Engineer: The target is MgrA, an HTH-type transcriptional regulator from Bacillota: MPSIFDKYPYSLYIKVIAQRVREIIDQLLKEHGLNSSQAILLSHIHQSLEEQIEINRKFLEQTMALSGPSVTNLLNGLEKSGFITRSSNHTDGRNLRIDVTAKAKQYINGRSDAFSKSEELITQGMSDAEKAMFASLLTRAFENVEKQLLK

The starting design is a 73-residue minibinder: QLHVTKRMILYMLRQMVADKERLRAHSKRKDAGDGSITEADEEQADDDLFGLWLFQQFMRNNPEFVEARLAEP

Where does it sit?

Analyst: On a mostly helical surface. The binder's N-terminal loop and early first helix meet the target's helix around Phe142 and Glu143. Further along, that first helix passes the target's Ala65–Ser67 loop, while the second lies against target Arg22, Ile40, Gln47 and Phe115. Every structure and binding verdict here comes from computation, not experiment.

Engineer: Each design is compared with the best so far, the parent. Binder Trp53 packs against target Ile40 and Phe115. Is Trp53→Lys a gain or a loss?

Analyst: A large predicted loss, with no reliable binding pose. A flexible, charged chain is probably a poor substitute for an aromatic ring on this hydrophobic patch.

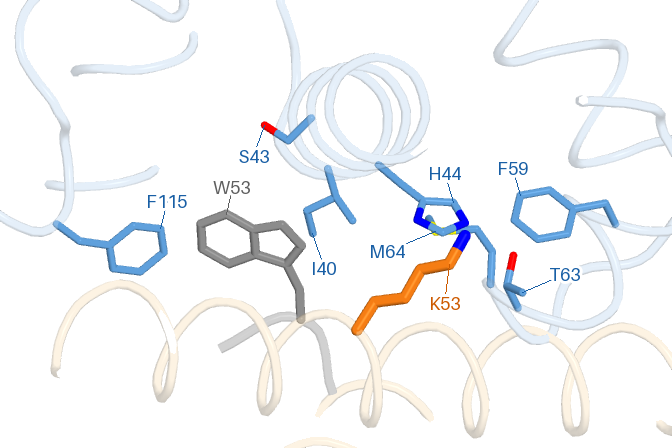
Trp53→Lys overlaid on the parent's pose near target Ile40 and Phe115, with the old side chain gray, the new one orange and target residues blue. Throughout, dashed lines are the polar contacts of just the one model drawn; the discussion ignores those that don't recur across predictions.

Engineer: Binder Phe50 rests on target Arg22, Ile25 and Phe115, beside Trp53's patch. Does Phe50→Met/Trp53→Ser sacrifice binding strength?

Analyst: Yes, heavily, in the prediction. No convincing complex forms. Removing both rings likely strips away much of the hydrophobic packing, though their shares can't be separated.

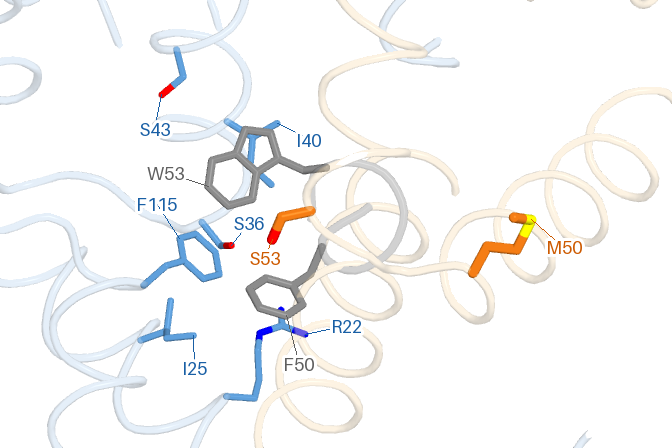
Phe50→Met/Trp53→Ser on the parent's pose, with target Arg22, Ile25, Ile40 and Phe115.

Engineer: Binder Glu43, in the second helix, has no lasting target contact. Would Glu43→Arg make a stronger or weaker candidate?

Analyst: Stronger, as modelled, and it becomes the parent. The arginine makes no lasting contact either, and binder Leu54 leaves target Phe115. The charge reversal may act indirectly, but the contacts don't explain the gain.

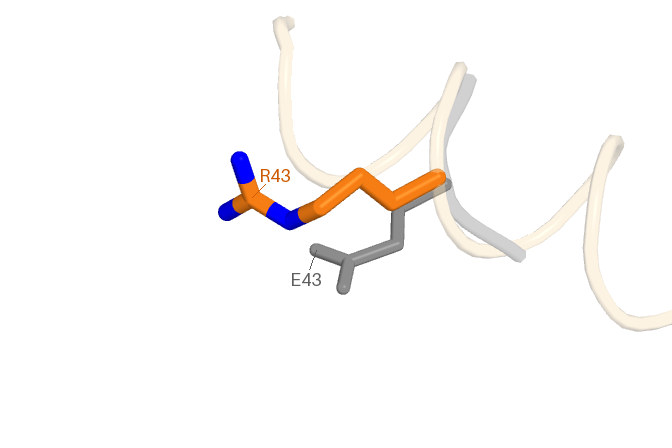
Glu43→Arg, with no target residue near enough to draw.

Engineer: Binder Arg7 lies along target Phe142 to Leu150 and forms a salt bridge with Glu143. Binder Gln56 hydrogen-bonds to target Thr63's backbone. Assume Arg7→Tyr/Gln56→His. Does binding drop?

Analyst: Yes, it's predicted to drop sharply. His56 keeps the backbone bond, but Tyr7 gives up the salt bridge and target Phe142. Binder His3 and Thr5 lose contacts too. The bulky ring may unsettle the N-terminus, though either mutation could be responsible.

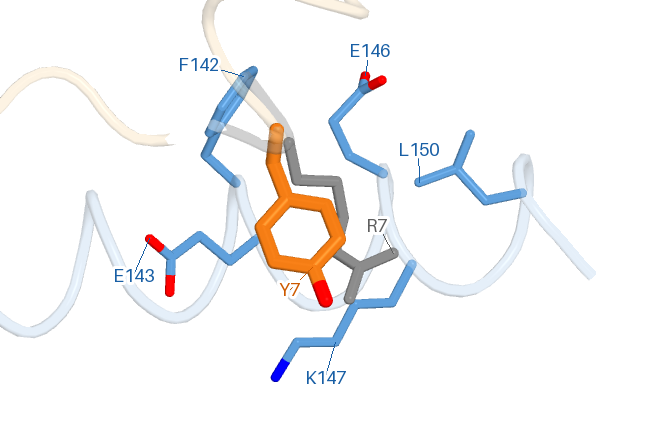
Arg7→Tyr beside target Phe142, Glu143, Glu146, Lys147 and Leu150.

Engineer: Binder Thr5 packs against target Glu143 and hydrogen-bonds to it. Summarise the consequence of Thr5→Lys.

Analyst: Greatly reduced predicted binding. Despite its opposite charge, lysine finds no stable hold on that glutamate, and binder His3 leaves target Ala135 and Thr139. This loop seems to need a compact side chain.

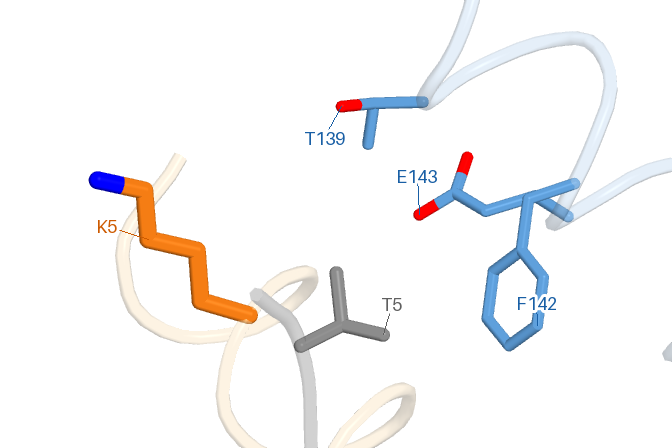
Thr5→Lys near target Thr139, Phe142 and Glu143.

Engineer: Binder Trp53 covers target Ile40 and Phe115, while binder Arg60 touches target Gln47, hydrogen-bonds to Ser48 and pairs with Glu51. Gain or loss for Trp53→Gln/Arg60→Lys?

Analyst: A large computed loss, and the binder shifts. Gln53 keeps only target Ile40, and Lys60 merely grazes target Ile108 and Ser112. The missing ring is a plausible cause, but arginine's lost contacts may matter too.

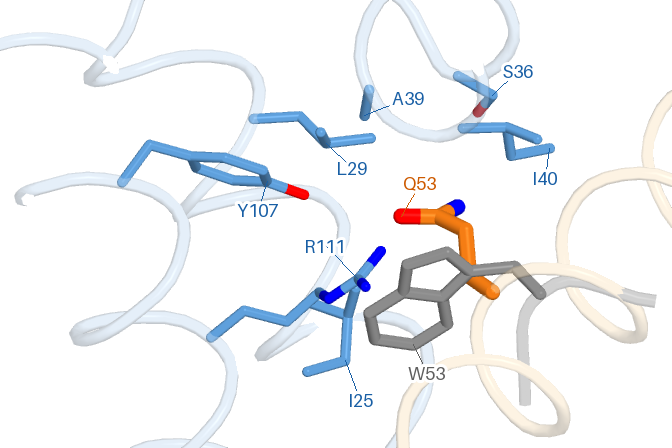
Trp53→Gln with the parent overlaid on the new pose, near target Ile25, Ile40 and Arg111.

Engineer: Does Phe50→Pro, at the binder ring lying on target Arg22, Ile25 and Phe115, sacrifice strength?

Analyst: Yes, severely, by prediction, leaving no dependable pose. Proline removes the aromatic surface and lacks the backbone NH for helical hydrogen bonding, so both packing and helix may suffer.

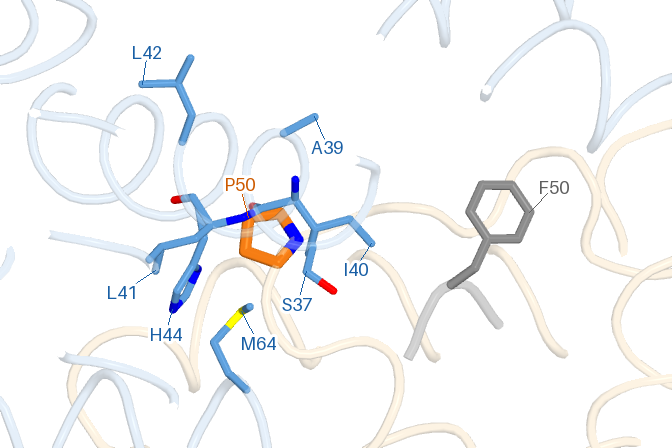
Phe50→Pro on the parent's pose, near target Ser37, Ile40 and Met64.

Engineer: Binder Lys20 leans on target Ala65, and binder Arg60 engages target Gln47, Ser48 and Glu51. Is Lys20→Leu/Arg60→Lys stronger or weaker?

Analyst: Far weaker in the model, which settles on no credible arrangement. Lysine keeps the charge at 60 but lacks arginine's broad hydrogen-bonding group. That may contribute, though this pair doesn't isolate it.

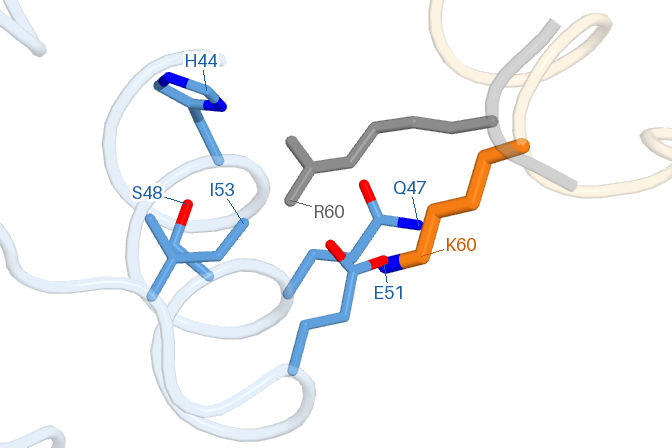
Arg60→Lys on the parent's pose, with target Gln47, Ser48 and Glu51.

Engineer: Binder Met8 and Tyr11 both pack on target Phe142, and Tyr11 also on Glu146. With Met8→Asn/Tyr11→Gln, does binding fall?

Analyst: No, it's predicted to stay about level, and the parent stays. Both leave target Phe142, but Asn8 hydrogen-bonds to Glu143 and Gln11 still touches Glu146. Binder Gln56 also gains a bond to target His44, while His3 and Thr5 lose theirs. The changes may roughly cancel.

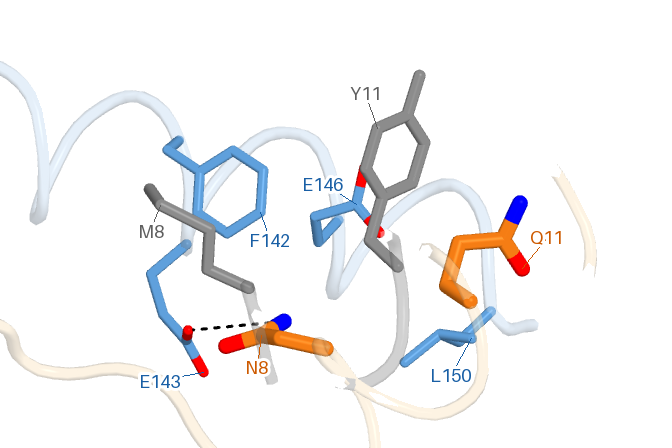
Met8→Asn/Tyr11→Gln facing target Phe142, Glu143 and Glu146.

Engineer: Binder Leu13 and Asp19, in the first helix, have no persistent target contacts. What follows from Leu13→Lys/Asp19→Leu?

Analyst: Enhanced predicted binding, so both carry forward. Neither new residue engages the target. Elsewhere, binder Trp53 reaches target Arg111, binder Leu54 regains target Phe115, and binder Gln56 bonds to target His44, although His3 loses a backbone bond. An indirect effect on how the helices sit is possible.

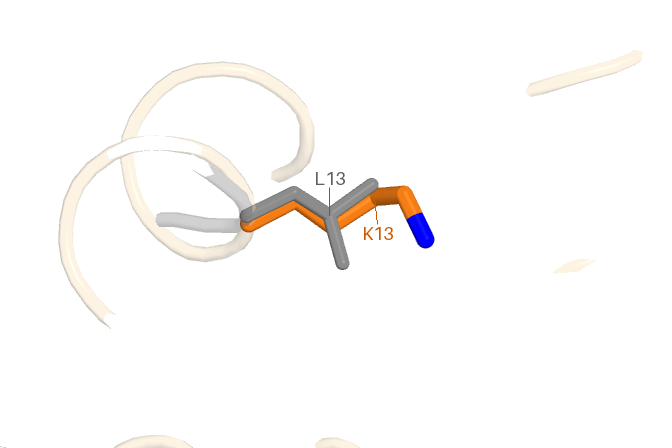
Leu13→Lys, with no target residue within drawing range.

Engineer: Binder Asp31 hydrogen-bonds to target Ser67, and binder Arg60 touches target Gln47 and pairs with Glu51. Is Asp31→Thr/Arg60→Tyr a gain or a loss?

Analyst: A predicted loss. Thr31 only brushes target Ser67, and Tyr60 packs against target Gln47 and Glu51 without a salt bridge. Trading polar bonds for simple packing probably costs something, at either position or both.

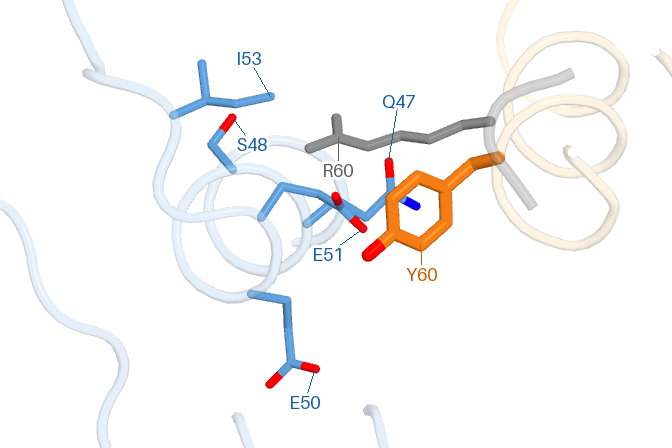
Arg60→Tyr beside target Gln47, Ser48 and Glu51.

Engineer: Binder Arg7 pairs with target Glu143 but sits near the like-charged Lys147. Binder Trp53 now touches target Ile40, Arg111 and Phe115 and hydrogen-bonds to Ser43. Does Arg7→Ser/Trp53→Tyr sacrifice strength?

Analyst: No, modelled strength improves, and this becomes the parent. Ser7 hydrogen-bonds to target Glu143 without the repulsion, and binder His3 recovers its backbone bond to target Thr139. Tyr53 keeps target Ile40, Ser43 and Phe115, exchanging Arg111 for His44. Unlike lysine, serine or glutamine, it preserves an aromatic face, which probably suits the patch. Neither mutation can take sole credit.

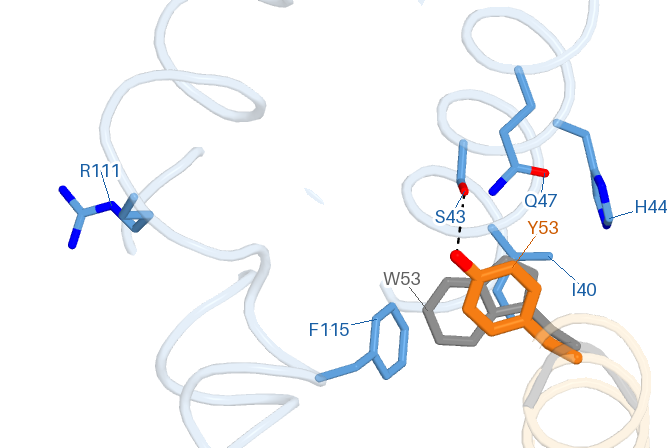
Trp53→Tyr among target Ile40, Ser43, His44 and Phe115.

Engineer: Binder Asp31 bonds to target Ser67 and touches Pro69, while binder Gln56 bonds to target Thr63's backbone. Would Asp31→Met/Gln56→Ile be stronger or weaker?

Analyst: Much weaker, the prediction says. Met31 only packs against target Ser67, Ile56 hardly reaches target Thr63, and binder Lys20 leaves target Ala65. These hydrophobic side chains can't replace the hydrogen bonds, which likely steady this region.

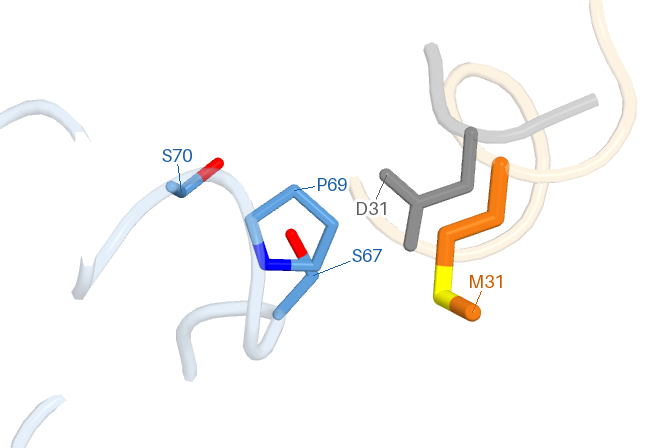
Asp31→Met near target Ser67, Pro69 and Ser70.

Engineer: Binder Thr5 bonds to target Glu143, and binder Arg24 rests on target Ala65. Suppose Thr5→His/Arg24→Glu. Does binding drop?

Analyst: Yes, a steep drop is predicted. Both new residues keep those contacts, while binder His3 loses its backbone bond to target Thr139. Extra bulk at 5 or the reversed charge at 24 could matter, but the contacts explain little of so large a fall.

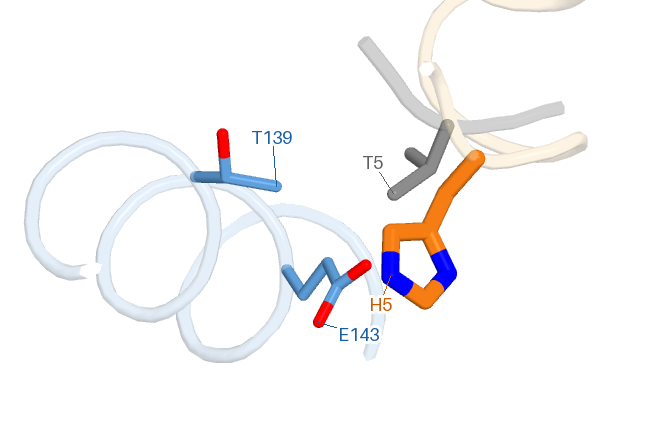
Thr5→His beside target Thr139 and Glu143.

Engineer: Summarise Lys20→Leu alone, where the binder's lysine packs against target Ala65.

Analyst: Sharply reduced computed binding. Leucine scarcely meets target Thr63 and Ala65, the pose moves, and binder His3 and Thr5 lose contacts. Lysine's reach or charge may help position the binder. This mutation could also account for the earlier loss alongside Arg60→Lys.

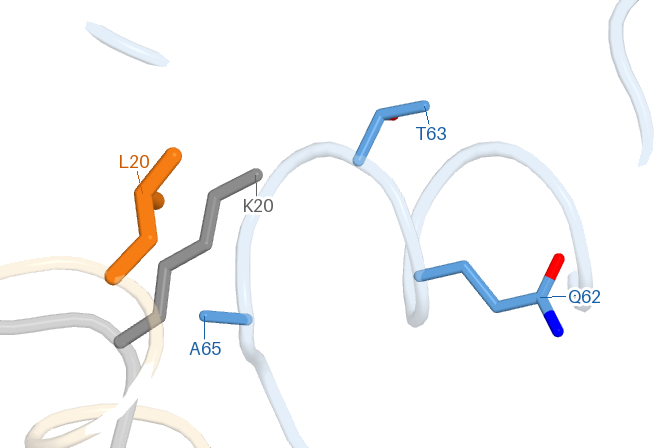
Lys20→Leu near target Gln62, Thr63 and Ala65.

Engineer: And Asp31→His, where the binder's aspartate bonds to target Ser67 and touches Pro69: gain or loss?

Analyst: A large predicted loss. Histidine still touches target Pro69, but the Ser67 bond is gone, as with threonine and methionine. A short carboxylate appears well matched to that serine.

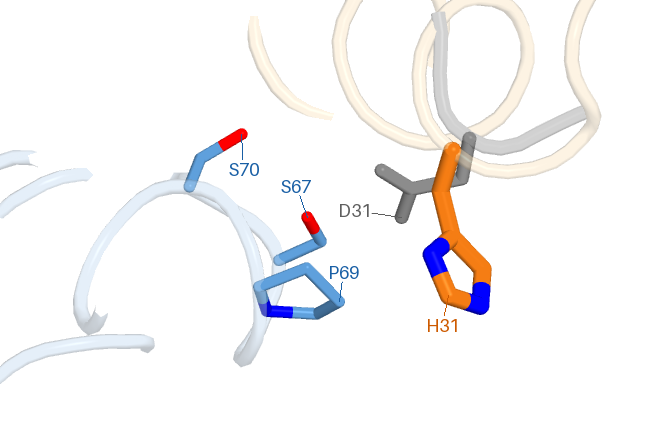
Asp31→His beside target Ser67, Pro69 and Ser70.

Engineer: Which design comes out best overall?

Analyst: The one carrying Arg7→Ser/Leu13→Lys/Asp19→Leu/Glu43→Arg/Trp53→Tyr, with a confidently modelled interface and far better predicted binding than the start: QLHVTKSMILYMKRQMVALKERLRAHSKRKDAGDGSITEADERQADDDLFGLYLFQQFMRNNPEFVEARLAEP

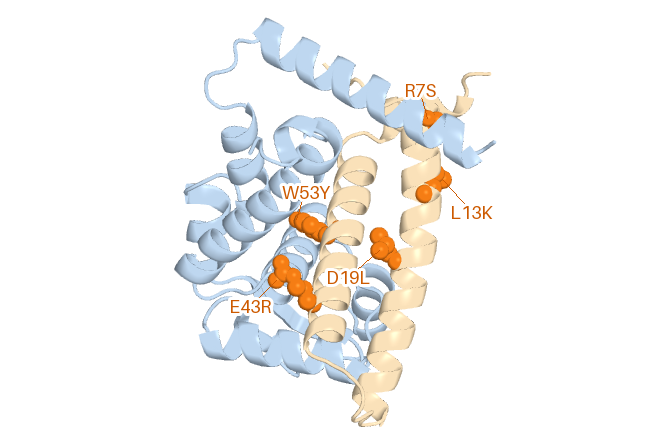
The whole final complex, with the target pale blue, the binder pale orange and side chains that differ from the start as orange spheres.

Engineer: So what does this target want from a binder?

Analyst: The predictions favor aromatic rings on the second helix: Phe50 against target Arg22, Ile25 and Phe115, and tyrosine or tryptophan at 53 against target Ile40 and Phe115. Around them, they favor binder Asp31 bonding to target Ser67, Lys20 reaching target Ala65 and, less certainly, Gln56 at target Thr63's backbone and Arg60 paired with target Glu51.

Near target Glu143, small hydroxyl side chains suit binder positions 5 and 7, although serine at 7 appears only alongside another mutation. Binder positions 8 and 11 tolerate polar replacements together, and positions without direct contacts, such as 13, 19 and 43, can still improve predicted binding.

The changes to avoid are losing either aromatic ring, proline at 50, leucine at 20, larger residues at 5, and replacements for Asp31 that give up its hydrogen bond.